# Substitutions in a nanobody against a sponge RMI1 OB-fold domain

The starting design is a 119-residue nanobody (VHH) directed at the RecQ-mediated genome instability protein 1 (RMI1) C-terminal OB-fold domain-containing protein of Amphimedon queenslandica.

Target sequence, possibly a single domain of the protein: MLISINELKSLLRTHKAPPTVYVKATILRLNGSLSPDRGVWYLQVTIADGTGEMPAVLGNAPLEILIGINARGFYSVPRTQGEEGLRKCKEILSRLHCVMELTITNEPTITRLLDV

Starting nanobody: QVQLVESGGGLVQAGGSLRLSCAASGSTSSFLETGWYRQAPGKQRELVATIDSDGITNYADSVKGRFTISRDNAKNTVYLQMNSLKPEDTAVYYCRHWRLKRGSLSMYWGQGTQVTVSS

Co-folded model of the target and the binder:
């Protein structure tokens, strides 16, 4: 269940990855911007551990938890509340080193952040 | 978009000083935080210092009292003054910006500048 990024990349290349895997990793890069404009939270990231790095999507559910506001309601709350949610999300993402639940579909998607 | 260029690295003897610069170009308004990170060969990238939009700074314990982060908003540049350098400070130094503009959060890295401290 819990594997390294290098092992996961190998399983992905051979189409042998199970539907759900776990990696302990950091978020090295944002490969796009985090914005509510799609009506769901969606953030492309690069995750890294000591064995490698790989692209993934940080999904709506964990982001709603980090931000404290769903994407559809982001512009309906006071502006300062929205900004504070994103600042708290930034603080967590900046320092994050945790077990991540990845759902393997067309692109690996982080569906939960564990022991944060 | 934002582009970051680090400069000021080089070779220096232990006990010496260097000043790194991180110059930002492009749309630089509304940035939240700039940080300096470093990565030695075979090691993970680690935080060195941060400065936020209010000017609040934080430092890694290993550099407190030796390094100072500062910002010149007119030049869109963040500096890292490194004093009393030690061989353990040898690394590639990267700057990182977090930017928040009207509901959009983004993050940028520079290309890095090498700092080598000889004993």
């Amino acid at each position: 269940m819990l594997i390294s990024i290098n092992e996961l990349k190998s399983l992905l290349r051979t189409h042998k990855a199970p539907p759900t895997v776990y990696v302990k990793a950091t978020i090295l890069r944002l490969n796009g911007s985090l914005s509510p404009d799609r009506g769901v939270w969606y953030l492309q990231v690069t995750i890294a551990d000591g064995t490698g790095e790989m692209p993934a999507v940080l999904g709506n559910a964990p982001l709603e938890i980090l931000i404290g506001i769903n994407a559809r309601g982001f512009y309906s709350v006071p502006r300062t509340q929205g900004e504070e949610g994103l600042r708290k999300c930034k603080e967590i993402l900046s320092r994050l080193h945790c077990v991540m639940e990845l759902t393997i579909t067309n692109e690996p998607t982080i569906t939960r952040l564990l022991d944060v | 978009q934002v582009q970051l260029v680090e400069s000021g690295g080089g070779l220096v003897q232990a006990g010496g000083s260097l000043r790194l610069s991180c110059a930002a170009s492009g749309s630089t308004s509304s940035f939240l935080e700039t940080g300096w990170y470093r990565q030695a060969p075979g090691k993970q990238r680690e935080l060195v210092a941060t400065i936020d939009s209010d000017g609040i700074t934080n430092y890694a314990d290993s550099v407190k009292g030796r390094f100072t982060i500062s910002r010149d908003n007119a030049k869109n540049t963040v500096y890292l003054q490194m004093n009393s350098l030690k061989p353990e400070d040898t690394a590639v130094y990267y700057c990182r910006h977090w930017r928040l503009k009207r509901g959009s959060l983004s993050m940028y890295w520079g290309q890095g500048t090498q700092v080598t401290v000889s004993s």

Numbering runs sequentially along each chain and follows no antibody scheme. All structures and binding effects described here are computed, not measured.

The nanobody engages mainly through CDR3. Its Trp98 rests against target Leu30, Lys90 and Ser94, hydrogen-bonding to the last, and its Leu100 meets target Glu83 and Leu86. Binder Leu105 forms a main-chain hydrogen bond with target Leu34, while binder Ser106, Met107 and Trp109 follow the target segment from Leu28 to Ser33. In CDR1, Leu32 touches target Arg87 and Lys90, and Glu33 forms a salt bridge with that lysine.

Each candidate is made from, and compared with, the working design, meaning the best so far.

## S30G

Binder Ser30, in CDR1, has no stable contact with the target. Replacing it with glycine is predicted to improve binding, and the substitution is kept. Gly30 makes no stable contact either, so contacts do not explain the gain, although glycine's backbone freedom may help the loop settle.

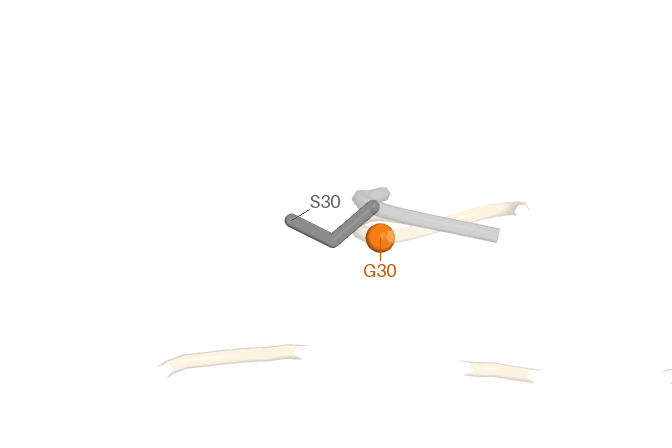
S30G, with no target residue near enough to draw; close-ups show the old side chain in gray, the new one in orange and target residues in blue. Throughout, dashed lines are the polar contacts of just the one model drawn; the text goes by what most predictions agree on, which may be fewer bonds.

## T57I/S104R

Thr57, in CDR2, has no steady target partner, while Ser104, in CDR3, only grazes target Ser33, Leu34 and Ser35. The candidate scores above the working design and replaces it. Ile57 remains uninvolved, Arg104 lies against target Ser33 and Ser35, and binder Trp98 loses its hydrogen bond. Arginine's longer side chain may cover the target loop better, but neither substitution can be credited alone.

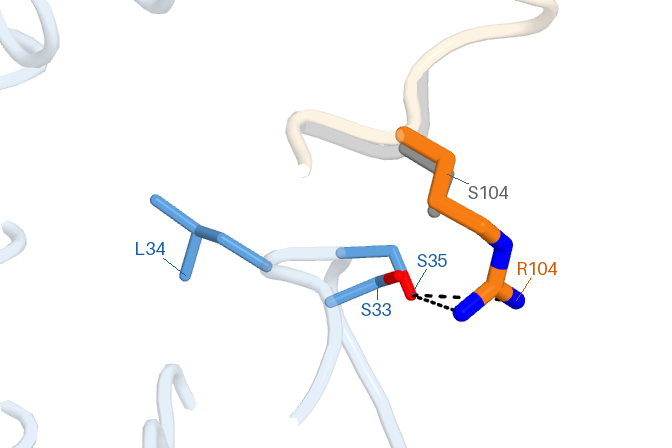
S104R beside target Ser33, Leu34 and Ser35.

## L105V/S106T

Besides its main-chain bond, binder Leu105 contacts target Leu34 and Lys90, and its neighbor Ser106 brushes target Ser33. Changing both is predicted to weaken binding greatly, and the pair is dropped. The nanobody can no longer be placed reliably. Two adjacent β-branched residues may distort the segment that pairs with the target backbone.

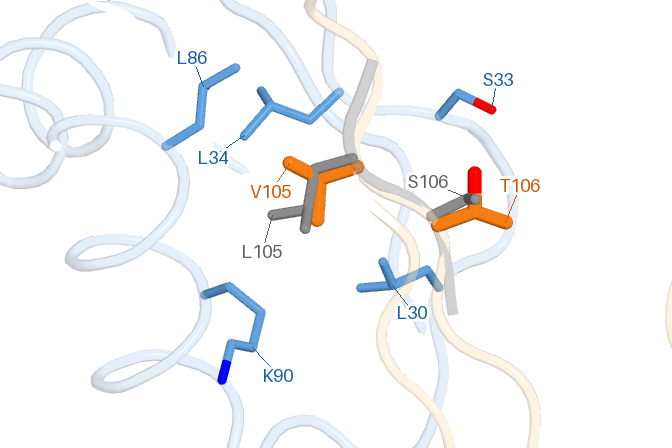
L105V/S106T with target Leu30, Ser33, Leu34, Leu86 and Lys90.

## R96P

In the working design, Arg96 at the base of CDR3 leans on target Ser94. Proline here is expected to hurt badly, so arginine stays. Pro96 has no lasting target contact, and binder Trp109 loses its hydrogen bond to target Leu28, although framework Gln44 and Arg45 now reach target Asp49 and Leu28, respectively. The missing arginine side chain, a strained backbone, or both could be responsible.

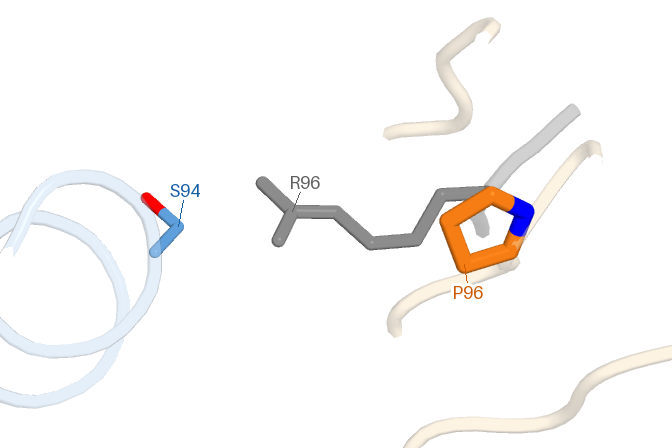
R96P next to target Ser94.

## L105P

This candidate alters only Leu105, the binder residue that bonds to target Leu34 and touches Lys90. It scores far below the working design and is discarded. No dependable binding arrangement emerges. Proline lacks an amide hydrogen and restricts the backbone, which probably disrupts main-chain pairing as well as removing leucine's packing.

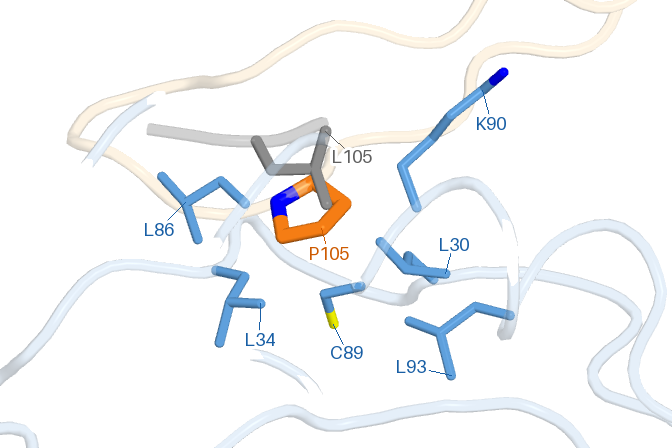
L105P laid onto the earlier design's pose, with target Leu30, Leu34, Leu86, Cys89, Lys90 and Leu93.

## R96L

Leucine now replaces binder Arg96, the neighbor of target Ser94. The substitution is predicted to be very harmful and is not retained. The Ser94 contact disappears, and binder Arg104 does not compensate despite a new hydrogen bond to target Ser33 and a salt bridge to Asp37. Since leucine and proline both fare poorly, the loss of arginine itself is the likelier cause.

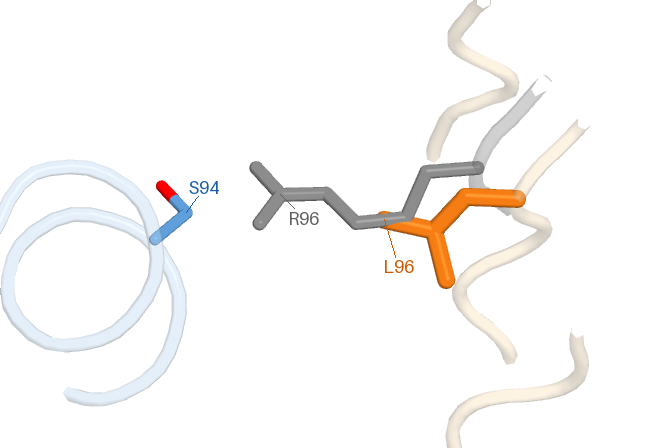
R96L next to target Ser94.

## L32F/W98F

Binder Leu32 contacts target Arg87 and Lys90, and binder Trp98 covers target Leu30, Lys90 and Ser94. Phenylalanine at both sites is predicted to impair binding severely, and both original residues remain. The candidate's placement is uncertain. A larger residue at 32 may crowd the target helix, or a smaller ring at 98 may leave a gap; the two effects cannot be separated.

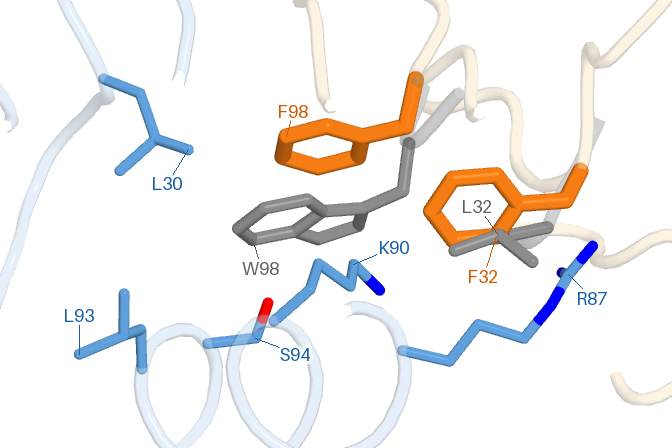
L32F/W98F with target Leu30, Arg87, Lys90, Leu93 and Ser94.

## R104N

Binder Arg104, which lies along target Ser33 and Ser35, becomes asparagine. The candidate scores below the working design and is set aside. Asn104 hydrogen-bonds to Ser33, and binder Trp98 regains its bond to target Ser94, but the packing across both loop serines is gone. Coverage by a long side chain seems to matter more here than added hydrogen bonds.

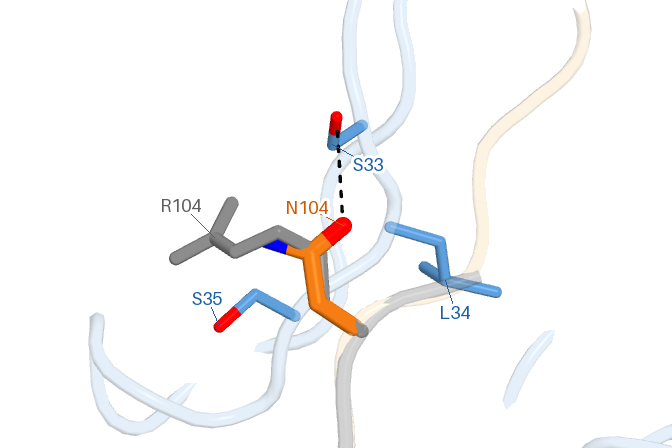
R104N beside target Ser33, Leu34 and Ser35.

## L100F

Binder Leu100 sits against Glu83 and Leu86 on a target helix. Phenylalanine is predicted to weaken binding sharply, so leucine is retained. The modelled complex is too uncertain to assign contacts, but a rigid ring may be too bulky for this surface.

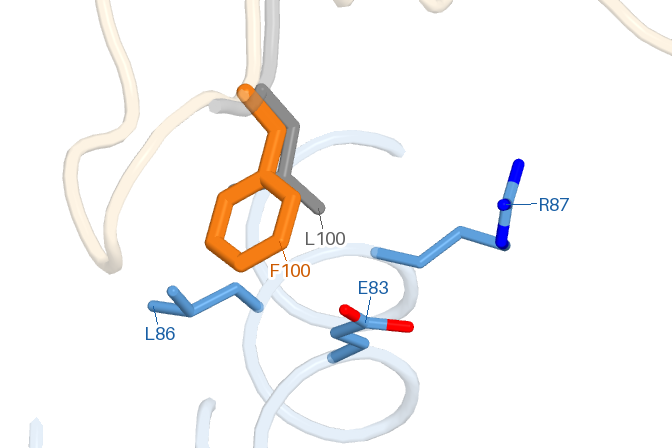
L100F with target Glu83, Leu86 and Arg87.

## G103L

Gly103, in CDR3, makes only glancing contact with target Leu34, Ser35, Pro36, Phe74 and Leu86. Leucine here is predicted to strengthen binding and joins the working design. Leu103 nestles against target Phe74, Tyr75, Arg79, Gly82 and Glu83, while framework Gln44 and Arg45 gain contacts with target Asp49 and Leu28. The leucine probably fills a vacant patch lined by aromatic rings and the aliphatic parts of charged side chains.

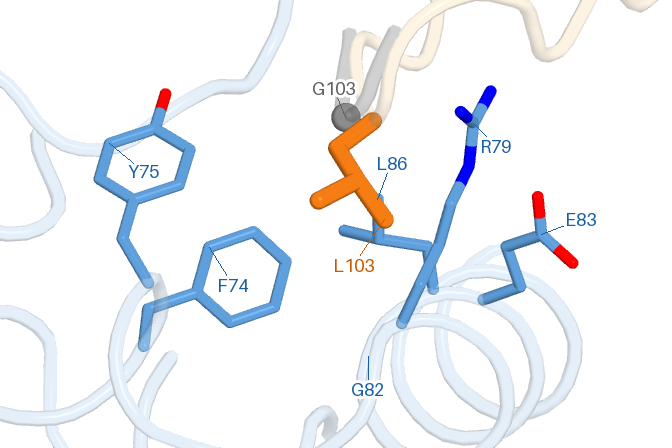
G103L among target Phe74, Tyr75, Arg79, Gly82, Glu83 and Leu86.

## E33D/L100D

Binder Glu33 pairs with target Lys90, close to Glu91, and binder Leu100 now touches target Glu83, Leu86 and Arg87. Aspartate at both positions is expected to hurt greatly, and the candidate is rejected. It has no well-defined position on the target. Asp33 may be too short for the salt bridge, and Asp100 would trade nonpolar contact for a negative charge near Glu83; either could account for the result.

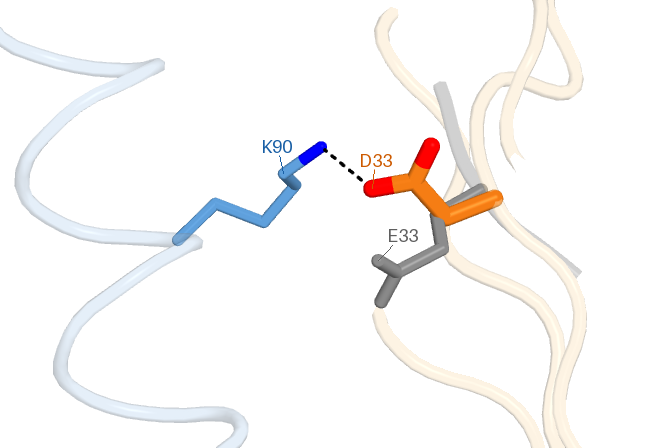
E33D next to target Lys90.

## I57T/R99G

Neither binder Ile57, which reverts to threonine, nor Arg99 in CDR3 touches the target consistently. The pair is predicted to impair binding and is not carried forward. The new residues also lack stable contacts, yet framework Gln44 and Arg45 lose their packing, while binder Arg104 gains a hydrogen bond to target Ser33. An indirect effect, such as a looser CDR3, is plausible, but neither substitution is isolated.

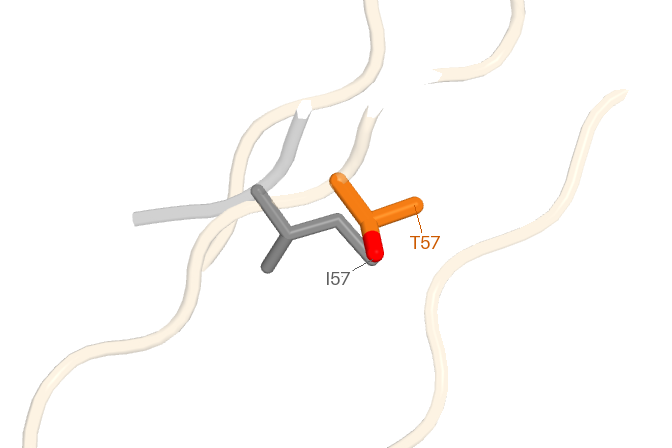
I57T, with no target residue close enough to draw.

## W98Y/L105I

Binder Trp98 spans target Leu30, Lys90 and Ser94, and binder Leu105 lies against target Leu34 and Lys90. This candidate scores far below the working design, which stands. The nanobody shifts, and Tyr98 retains only Lys90. Ile105 keeps the main-chain bond but packs against target Leu86 and Lys90, and binder Ser106 leaves target Ser33. The backbone bond thus appears insufficient without matching side-chain shapes around it.

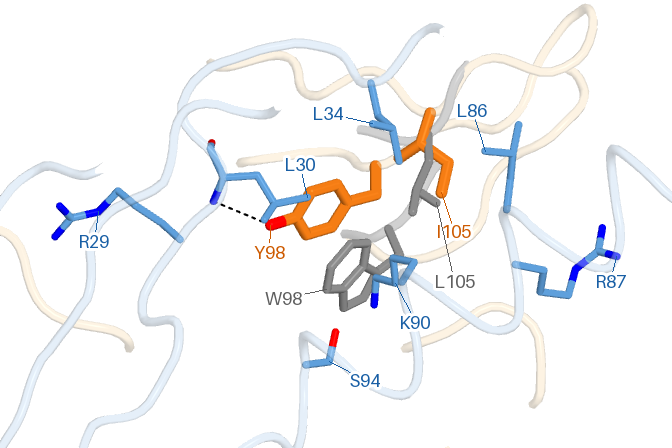
W98Y/L105I with target Arg29, Leu30, Leu34, Leu86, Arg87, Lys90 and Ser94.

## L100F in the presence of Leu103

Phenylalanine again replaces binder Leu100, whose partners are target Glu83, Leu86 and Arg87. It is predicted to be strongly harmful in this setting too and is dropped. Phe100 keeps Glu83 and Leu86, but neither it nor binder Leu32 holds Arg87, and binder Leu103 loses target Gly82 and Glu83. The ring seems to displace its neighbors, outweighing new polar bonds from binder Trp98 to target Ser94 and from binder Arg104 to target Asp37.

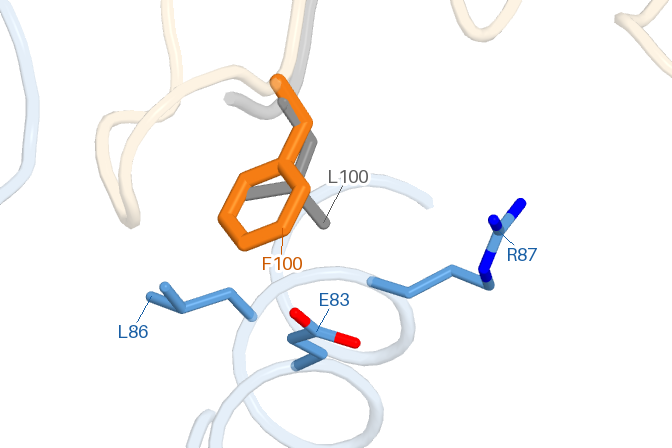
L100F against target Glu83, Leu86 and Arg87.

## L100Y

Tyrosine takes the place of the same leucine, beside target Glu83, Leu86 and Arg87. Binding is predicted to weaken greatly, so Leu100 stays. Tyr100 touches only Glu83 and Leu86, binder Leu32 loses Arg87, and binder Leu103 loses target Arg79 and Gly82. Polar bonds gained by binder Trp98, Arg104 and Ser106 do not offset this, again suggesting that aromatic bulk disturbs nearby packing.

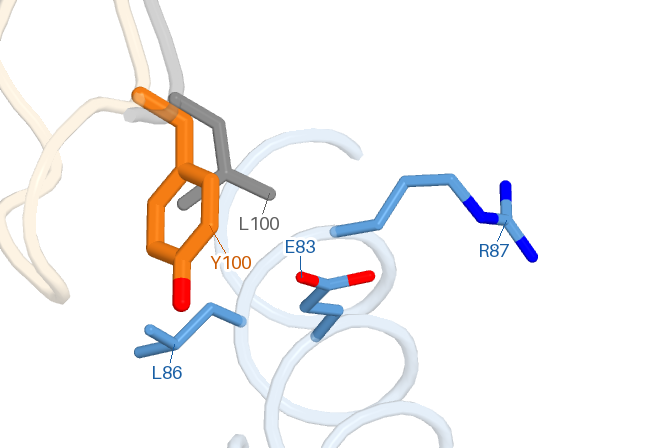
L100Y against target Glu83, Leu86 and Arg87.

## E33Q

Glutamine removes the charge of binder Glu33, which forms a salt bridge with target Lys90 but also lies near the like-charged Glu91. The substitution is expected to hurt and is not adopted. Gln33 still touches Lys90, without the salt bridge. Because the two side chains are similar in size, attraction to the lysine probably outweighs any repulsion from Glu91.

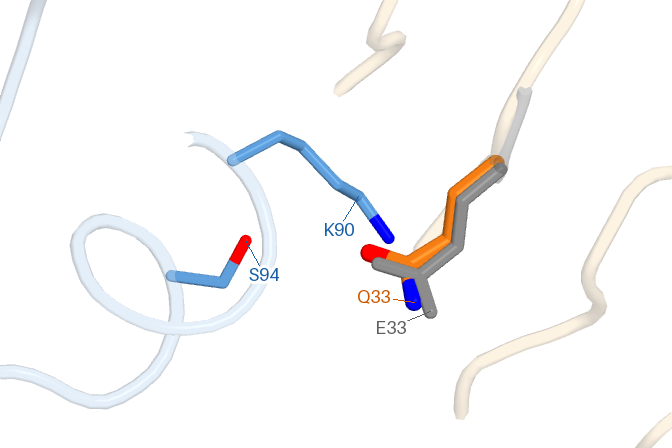
E33Q with target Lys90 and Ser94.

## Final design: S30G/T57I/G103L/S104R

The best design overall scores far above the starting nanobody, and its interface is predicted with confidence.

Final sequence: QVQLVESGGGLVQAGGSLRLSCAASGSTSGFLETGWYRQAPGKQRELVATIDSDGIINYADSVKGRFTISRDNAKNTVYLQMNSLKPEDTAVYYCRHWRLKRLRLSMYWGQGTQVTVSS

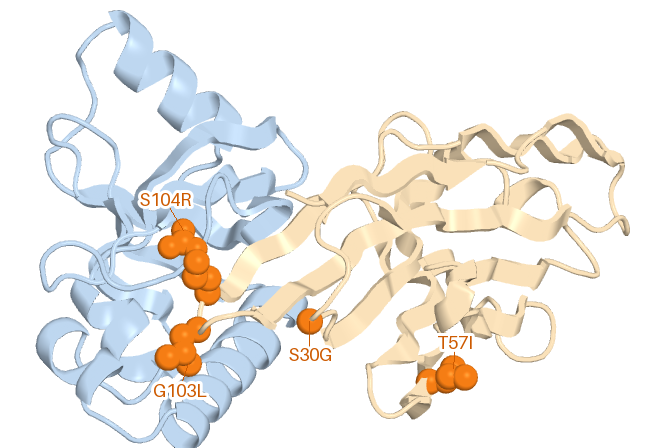
The final complex, with the target in pale blue, the binder in pale orange and side chains that differ from the start as orange spheres.

The predictions favor a CDR3 that fits the target's helices and neighboring loop closely. This means leucine at binder position 103 for the patch around target Phe74 and Tyr75, leucine at 100 against target Glu83, Leu86 and Arg87, and leucine at 105 with its backbone bonded to target Leu34. Trp98 and Leu32 cover target Lys90 and appear worth keeping, although they are changed only in paired substitutions.

Among the binder's polar residues, the predictions favor a negatively charged Glu33 for target Lys90, Arg96 beside target Ser94, and the long Arg104 across target Ser33 and Ser35. Gly30 is favored without any steady contact. The predictions disfavor aromatic rings at 100, proline at 96 or 105, leucine at 96 and loss of the charge at 33. β-Branched residues at 105 are also suspect, though seen only in pairs. Across these candidates, extra polar bonds do not make up for lost packing.